Target, the flagellar basal-body rod protein FlgC from Alphaproteobacteria: MAGNLSVSADIAVSGMKAQSERLRIISENMANADSIGIRPGEDPYRRQVVTFKDYIDKETGAKMVKVDKVVPDESQFPLKYDPNHPAANAEGYVAMPNVNPLIEMMDLKEAQRSYDANLSMMQTARDMNSKVLDLLK

Starting design, a 74-residue minibinder: MSRRIRRAVRTVVRRMRRVLDGDDGPEEIEQYRAALRSQSPRRLRRSGIDPDADLDDEEQFRRAVRRVVEAFAQ

Structure prediction before any mutation:
């Protein structure tokens, strides 16, 4: 009983760590939504995307989760006509970051919800473990 | 959340409020519409957006943006 509650808390913590990394990456995308190049034809900031994978924790045998990769989003940069901008190409277009603030906000809310769900599970498991240990006194 | 995340959220909320005020050009507005159109109905519903909304309609588009922004007003 107590060992299973401890493993459940550890699983929840692994989810919290994974979602914390997602939150960090989303905040970097949001912070760089206007990060445009400074030389002709220079690429702007490119959106970063997080993936996850399951792994088996060697000490507990439990399936846990971690960030697998942080990779650039391959979508095309939007173009804005601004021939006087230092980063404008020969045709007068500036490449803009492929970051959409609405999508990042929706992603952020999803990551917050997942983090909070894992935190709730971790707290519940630890509260129940404490009650079990009290009964063994 | 961290101070860095809160700052990033505040900046984006401020930018999206300019969309609601009509301050963005048509290219930016179309990028926001296209992004919302590309989302699954389930994701739109979780954000409080009617998945059947006509996002070409200005009032319905502004309502959708407001729903996303309001999720962070608390």
């Amino acid at each position: 009983m107590a060992g299973n509650l401890s493993v459940s808390a550890d699983i929840a913590v692994s989810g919290m760590k994974a979602q914390s990394e997602r939150l960090r990456i989303i905040s970097e995308n949001m912070a760089n939504a206007d990060s445009i190049g400074i030389r002709p034809g220079e690429d702007p900031y490119r959106r970063q995307v997080v993936t996850f994978k399951d792994y088996i924790d060697k000490e507990t045998g439990a399936k846990m989760v971690k960030v697998d990769k942080v990779v650039p989003d391959e979508s095309q940069f939007p173009l804005k006509y601004d021939p006087n901008h230092p980063a404008a190409n020969a045709e007068g277009y500036v490449a803009m970051p492929n970051v959409n603030p609405l999508i990042e906000m929706m992603d952020l809310k999803e990551a917050q919800r997942s983090y909070d769900a894992n935190l709730s599970m971790m707290q519940t498991a630890r509260d129940m473990n404490s009650k079990v240990l009290d009964l063994l006194k | 959340m961290s101070r860095r995340i809160r700052r990033a959220v505040r900046t984006v909320v401020r930018r999206m409020r300019r969309v609601l005020d009509g301050d963005d050009g048509p290219e930016e507005i179309e990028q926001y519409r296209a992004a919302l159109r590309s989302q699954s109905p389930r994701r739109l519903r979780r954000s409080g957006i009617d998945p059947d909304a006509d996002l070409d309609d200005e009032e319905q588009f502004r309502r959708a943006v407001r729903r996303v922004v309001e999720a962070f007003a608390q």

The site is mostly helical. On the target it takes in L23, S27 and M30, loop residues such as D34 and N100, and the stretch from P101 to R113, which mixes nonpolar and charged side chains. All structures and binding changes here are computed, with a model judging predicted interfaces, and none is measured. The starting sequence is the first working design.

The R15→A + Y32→P mutant is predicted to be a much weaker binder than the working design. Binder R15, in helix 1, gives up its salt bridge to target D34 and its contact with P101. Y32, in helix 2, lies against target N100 and L102, which proline only grazes. Proline may also distort the helix.

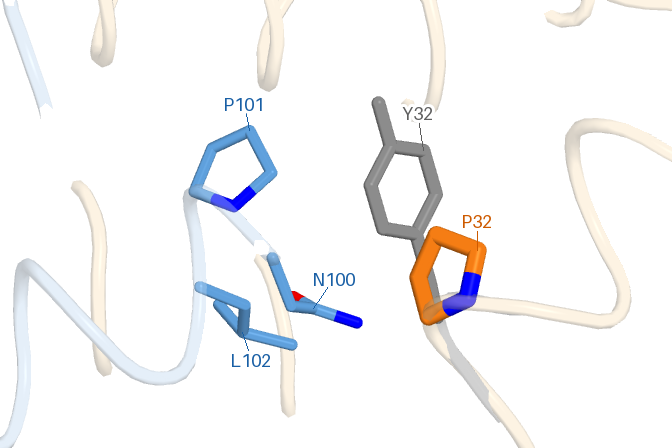
Y32→P near target N100, P101 and L102, with the old side chain gray, the new one orange and target residues blue. Dashes in these pictures mark polar contacts in a single prediction; the description keeps to bonds found in a majority of the models.

Predicted binding strength for Q39→E + R43→D is far lower than for the working design. Binder Q39 sits in a loop against target I103, and R43, in helix 3, forms salt bridges with target D107 and E110. The mutant cannot be placed reliably, so its contacts are unknown, but added negative charge near those acids would plausibly be repelled.

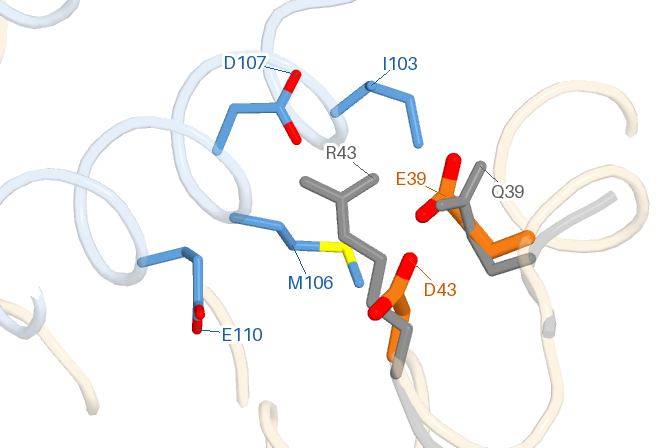
R43→D and Q39→E with target I103, M106, D107 and E110.

With R43→L + R46→E in place, the binder is expected to fall far short of the working design. Leucine at 43 still meets target M106 but cannot pair with D107 or E110. Binder E46 turns a like-charge encounter with target R113 into a salt bridge, which apparently does not make up for the losses.

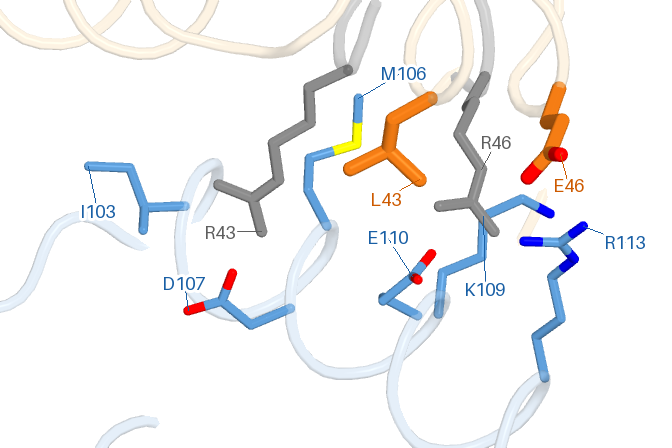
R43→L and R46→E with target I103, M106, D107, K109, E110 and R113.

The E28→D + Q39→H mutant is modelled as a weaker binder than the working design. Shortening the binder's acid at 28 breaks its salt bridge with target K80. H39 reaches target M106 as well as I103, but binder V68 loses M106 and Y32 loses N100.

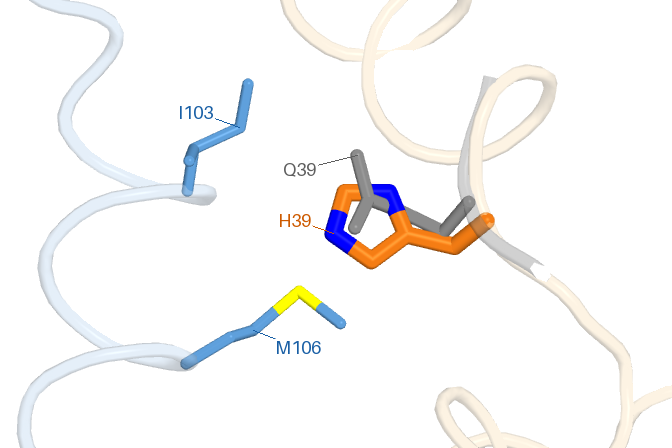
Q39→H beside target I103 and M106.

Computed binding strength for V12→T + S47→L is higher than for the working design. Threonine, similar in shape to valine, keeps the helix 1 contacts with target M30, P101 and M105. In helix 3, leucine rests on target M106, which serine hardly reaches, and binder L36 and Q39 now meet M106 too. Better cover for this methionine is a likely reason, though neither replacement is tried alone. Both are carried into the working design.

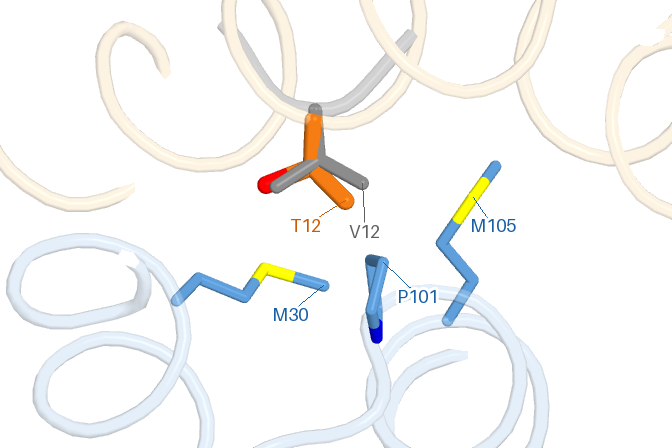
V12→T with target M30, P101 and M105.

With R15→Y + R46→A in place, the binder is predicted to do far worse than the working design. Tyrosine at 15 keeps contact with target P101 but has no charge to offer D34. Alanine at 46 makes a backbone hydrogen bond to target R113 in place of arginine's side-chain contact. Removing that like-charge pairing does not rescue the mutant.

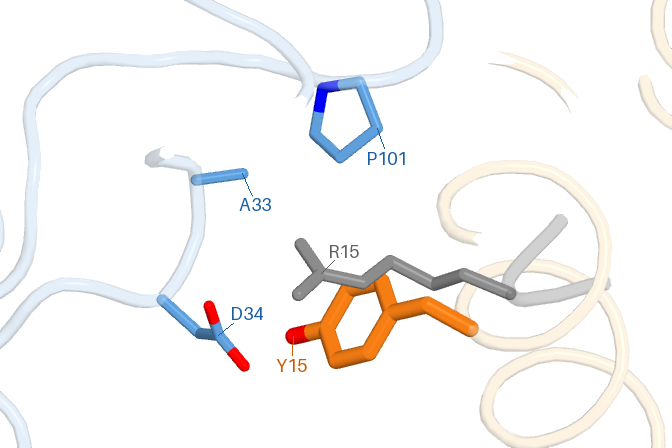
R15→Y near target A33, D34 and P101.

The A8→W + V13→Y mutant is expected to be a much weaker binder than the working design. Binder A8 fits against target S27 and A31, whereas tryptophan reaches over to M30, P101 and M105. Y13 finds no lasting partner. Binder T12 loses target M30 and R15 loses its bridge to D34, suggesting that the bulk disturbs how helix 1 sits.

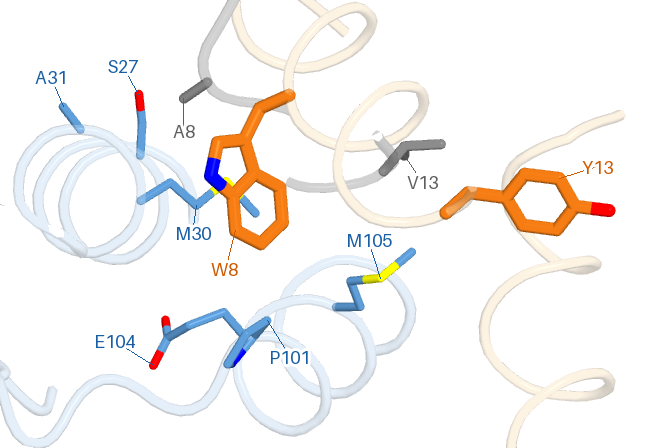
A8→W and V13→Y with target S27, M30, A31, P101, E104 and M105.

Modelled binding strength for R15→Y + A35→S is far below that of the working design. The bridge from binder position 15 to target D34 is again missing. In helix 2, serine at 35 adds a hydrogen bond to target N100 and keeps I103, but loses alanine's nonpolar contact with L102.

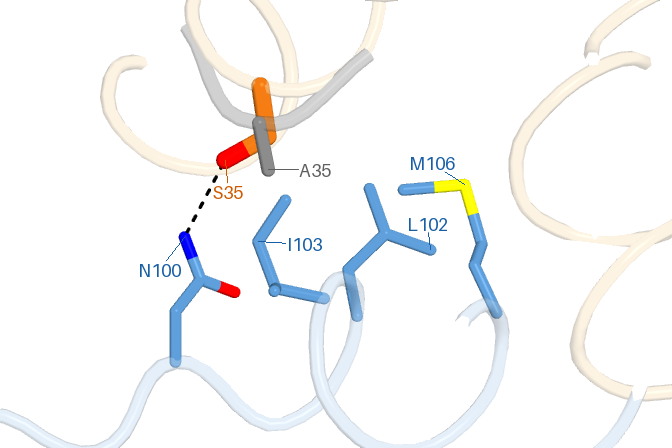
A35→S with target N100, L102, I103 and M106.

With Q31→K + R43→H in place, the binder is predicted to underperform the working design by a wide margin. Binder K31 preserves the backbone hydrogen bond to target N100. H43 stays on target M106 but, being shorter and mostly neutral, forms no salt bridge to D107 or E110. That seems the likelier cost, even though binder R46 picks up E110.

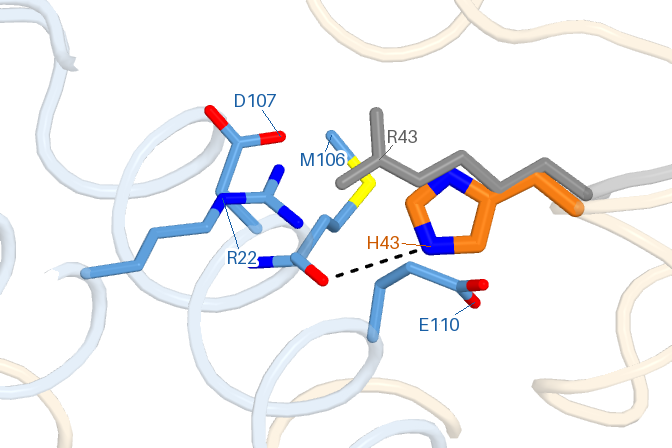
R43→H with target R22, M106, D107 and E110.

The R15→L + F72→R mutant is computed to be a weaker binder than the working design. Leucine at 15 makes no lasting contact, leaving target D34 without its partner. In binder helix 4, F72 lies across target M105, L108 and K109. Arginine only brushes K109, and its positive charge seems ill suited to a nonpolar patch edged by lysine.

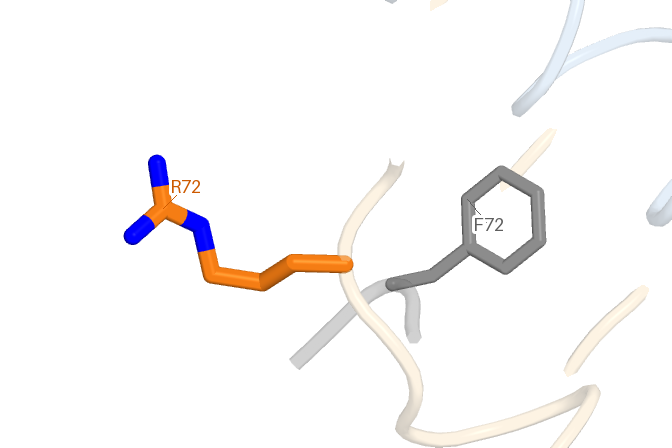
F72→R, with the old binder laid onto the new pose and no target residue near enough to draw.

Predicted binding strength for V9→I + R46→L is lower than for the working design. Binder I9 makes firmer contact with target L108, and L46 lies along K109, E110 and R113. However, binder M16 loses target M105, A35 loses L102, and R43 loses its hydrogen bond to the M106 backbone. The local gains may come at the expense of the wider fit.

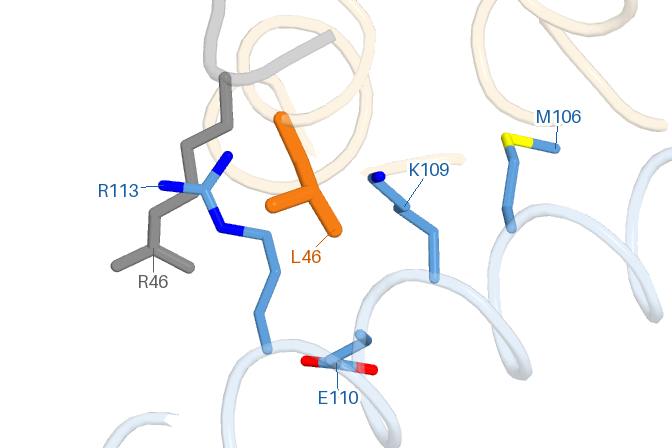
R46→L with target M106, K109, E110 and R113.

With L47→F + A71→V in place, the binder is expected to roughly match the working design. Binder F47 keeps target M106 and adds K109, while V71 stays against K109 without alanine's backbone hydrogen bond. Binder A35 and L36 slip off target L102 and M106, respectively. Gains and losses may cancel, and neither replacement is kept.

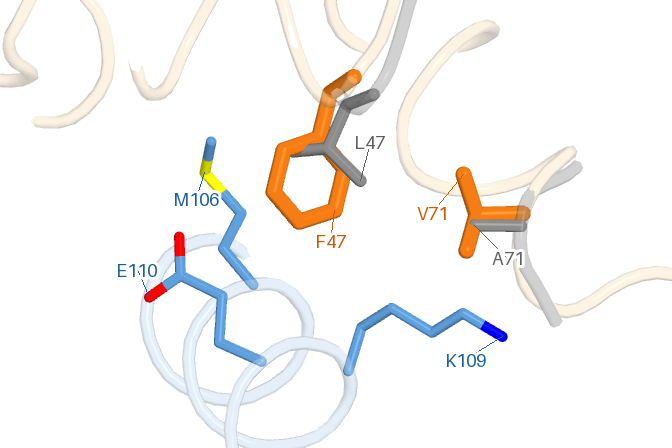
L47→F and A71→V with target M106, K109 and E110.

The V13→A + A35→L mutant is predicted to be a far weaker binder than the working design. Binder V13 is only marginally in touch with target M105, while A35 sits against L102 and I103. Leucine may be too large for that space, but the model finds no dependable arrangement of the complex, so contacts cannot settle the cause.

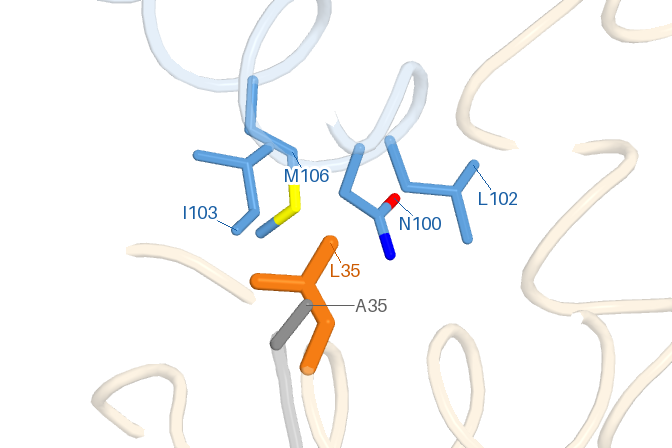
A35→L with target N100, L102, I103 and M106.

Computed binding strength for Y32→W + V68→F is higher than for the working design. Binder W32 stays on target P101 and L102 while letting go of N100. In helix 4, F68 meets the same L102, M105 and M106 as valine does, and the larger rings probably fill this nonpolar surface better. Binder R46 also gains a salt bridge to target E110, and L47 gains contact and a backbone hydrogen bond with K109. The two replacements share the credit and join the working design.

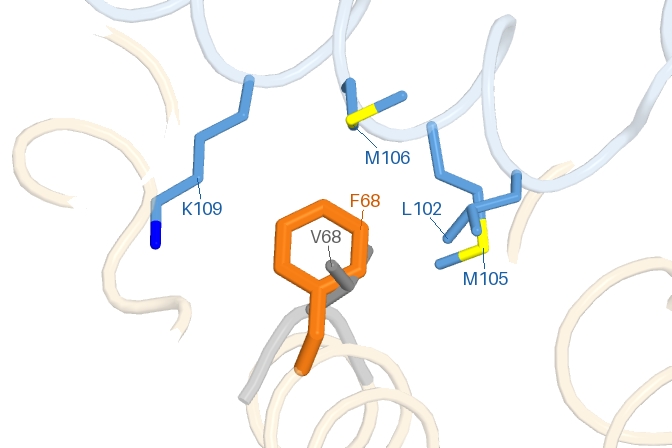
V68→F with target L102, M105, M106 and K109.

With V9→W + F72→L in place, the binder is modelled to underperform the working design. Binder W9 settles on target M30 and L108, which valine scarcely reaches. L72 keeps target M105 and K109 but loses L108. As with arginine at 72, the loss of the ring's broad contact may be what counts.

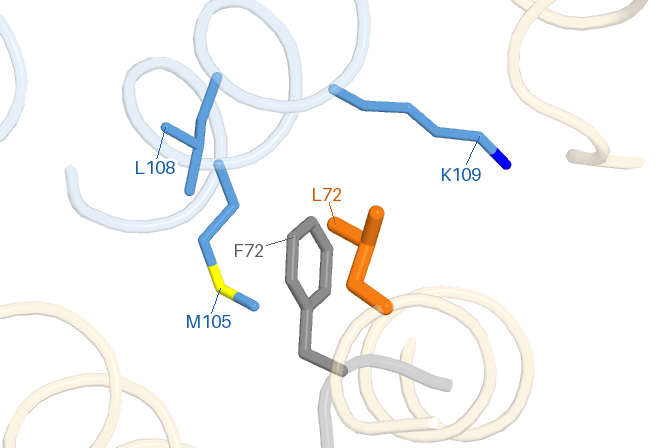
F72→L with target M105, L108 and K109.

The L36→V + F68→M mutant is expected to be a much weaker binder than the working design. Both binder positions normally contact target L102, and F68 also covers M105 and M106. No trustworthy complex emerges for the mutant. A shorter branch and a flexible chain in place of a ring may leave this patch underfilled.

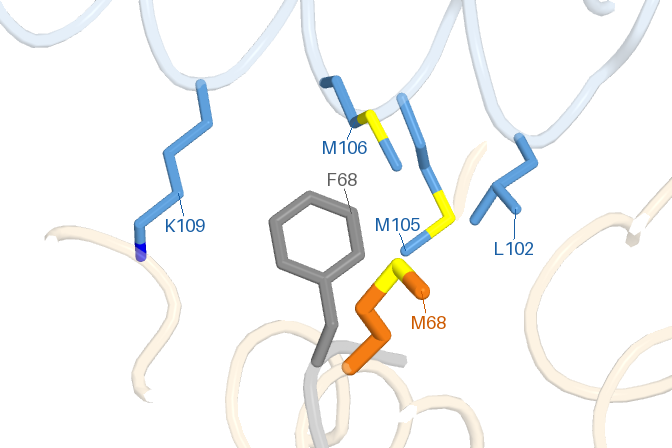
F68→M with target L102, M105, M106 and K109.

Predicted binding strength for A35→S + V69→S is lower than for the working design. Binder S35 again hydrogen-bonds to target N100, but now loses I103, and Q31 loses its own bond to N100. S69 gives up valine's faint contact with target M105. The new polar bond seems merely to displace an existing one.

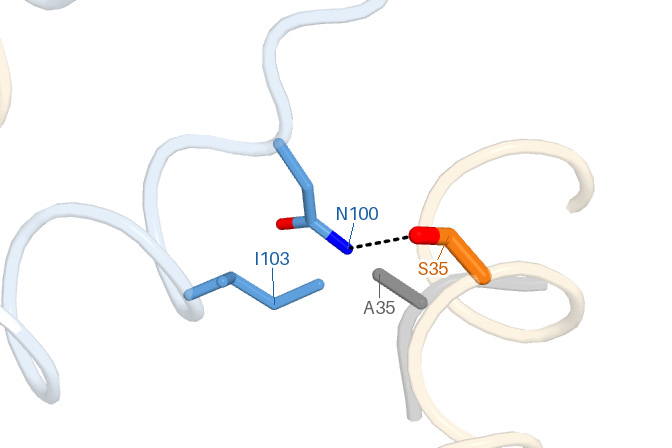
A35→S near target N100 and I103, with the old binder laid onto the new pose.

With V9→S + A35→P in place, the binder is computed to trail the working design. Binder S9 remains on the fringe of target M30 and L108, and P35 keeps I103. Some contacts are even gained elsewhere, so the interface does not explain the drop. Proline may strain helix 2.

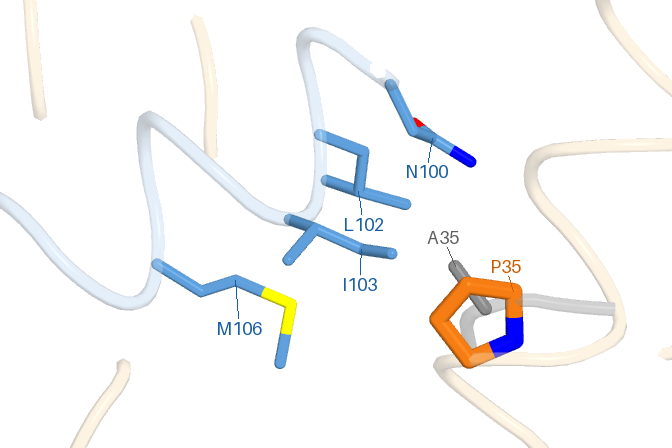
A35→P with target N100, L102, I103 and M106.

The I5→A + T12→A mutant is predicted to be a weaker binder than the working design. Binder A5 loses target L23 and barely reaches S27, and A12 loses M105. Binder A8 also comes away from target S27, and W32 from P101. Alanine appears too small to maintain this face of helix 1.

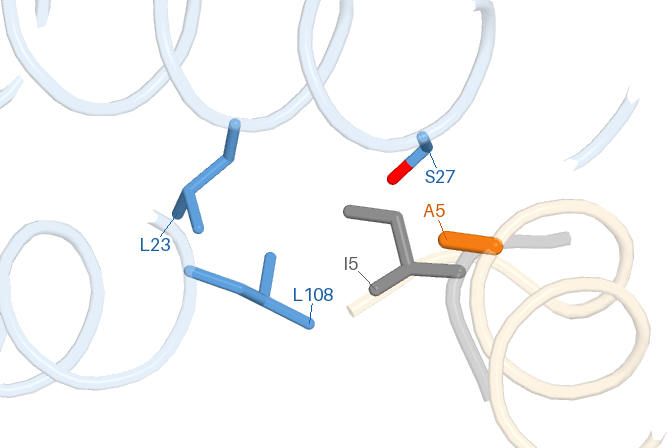
I5→A with target L23, S27 and L108.

The best design carries V12→T + Y32→W + S47→L + V68→F. It is predicted to bind far better than the start, with a confidently modelled interface.

Final sequence: MSRRIRRAVRTTVRRMRRVLDGDDGPEEIEQWRAALRSQSPRRLRRLGIDPDADLDDEEQFRRAVRRFVEAFAQ

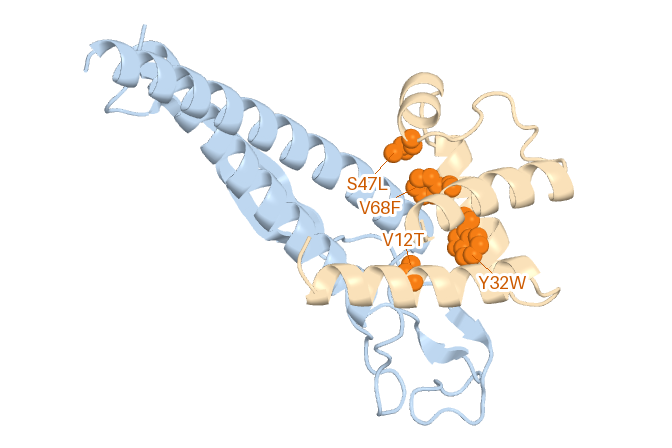
The final complex, with the target pale blue, the binder pale orange and side chains that differ from the start as orange spheres.

The predictions favor generous nonpolar cover of target P101, L102, M105, M106 and L108. The binder supplies it with aromatic rings at 32, 68 and 72, leucine at 36, methionine at 16, and leucine at 47, where phenylalanine also seems tolerated. Along helix 1, they favor I5 against target L23 and S27, a small residue at 8, and threonine at 12 against M105.

Around that patch, they favor arginines facing the target's acids: binder R15 for D34, and R43 for D107 and E110, with R46 also reaching E110. Every mutant that replaces one of these has lower predicted binding. The same holds for binder A35, next to target I103, and for V9, even when a larger residue there adds contact.

The predictions argue against neutral or acidic residues at 15 and 43, proline in helix 2, bulk at 8 and 35, and loss of the rings at 68 and 72. Because all replacements come in pairs, each preference at a single position remains an inference.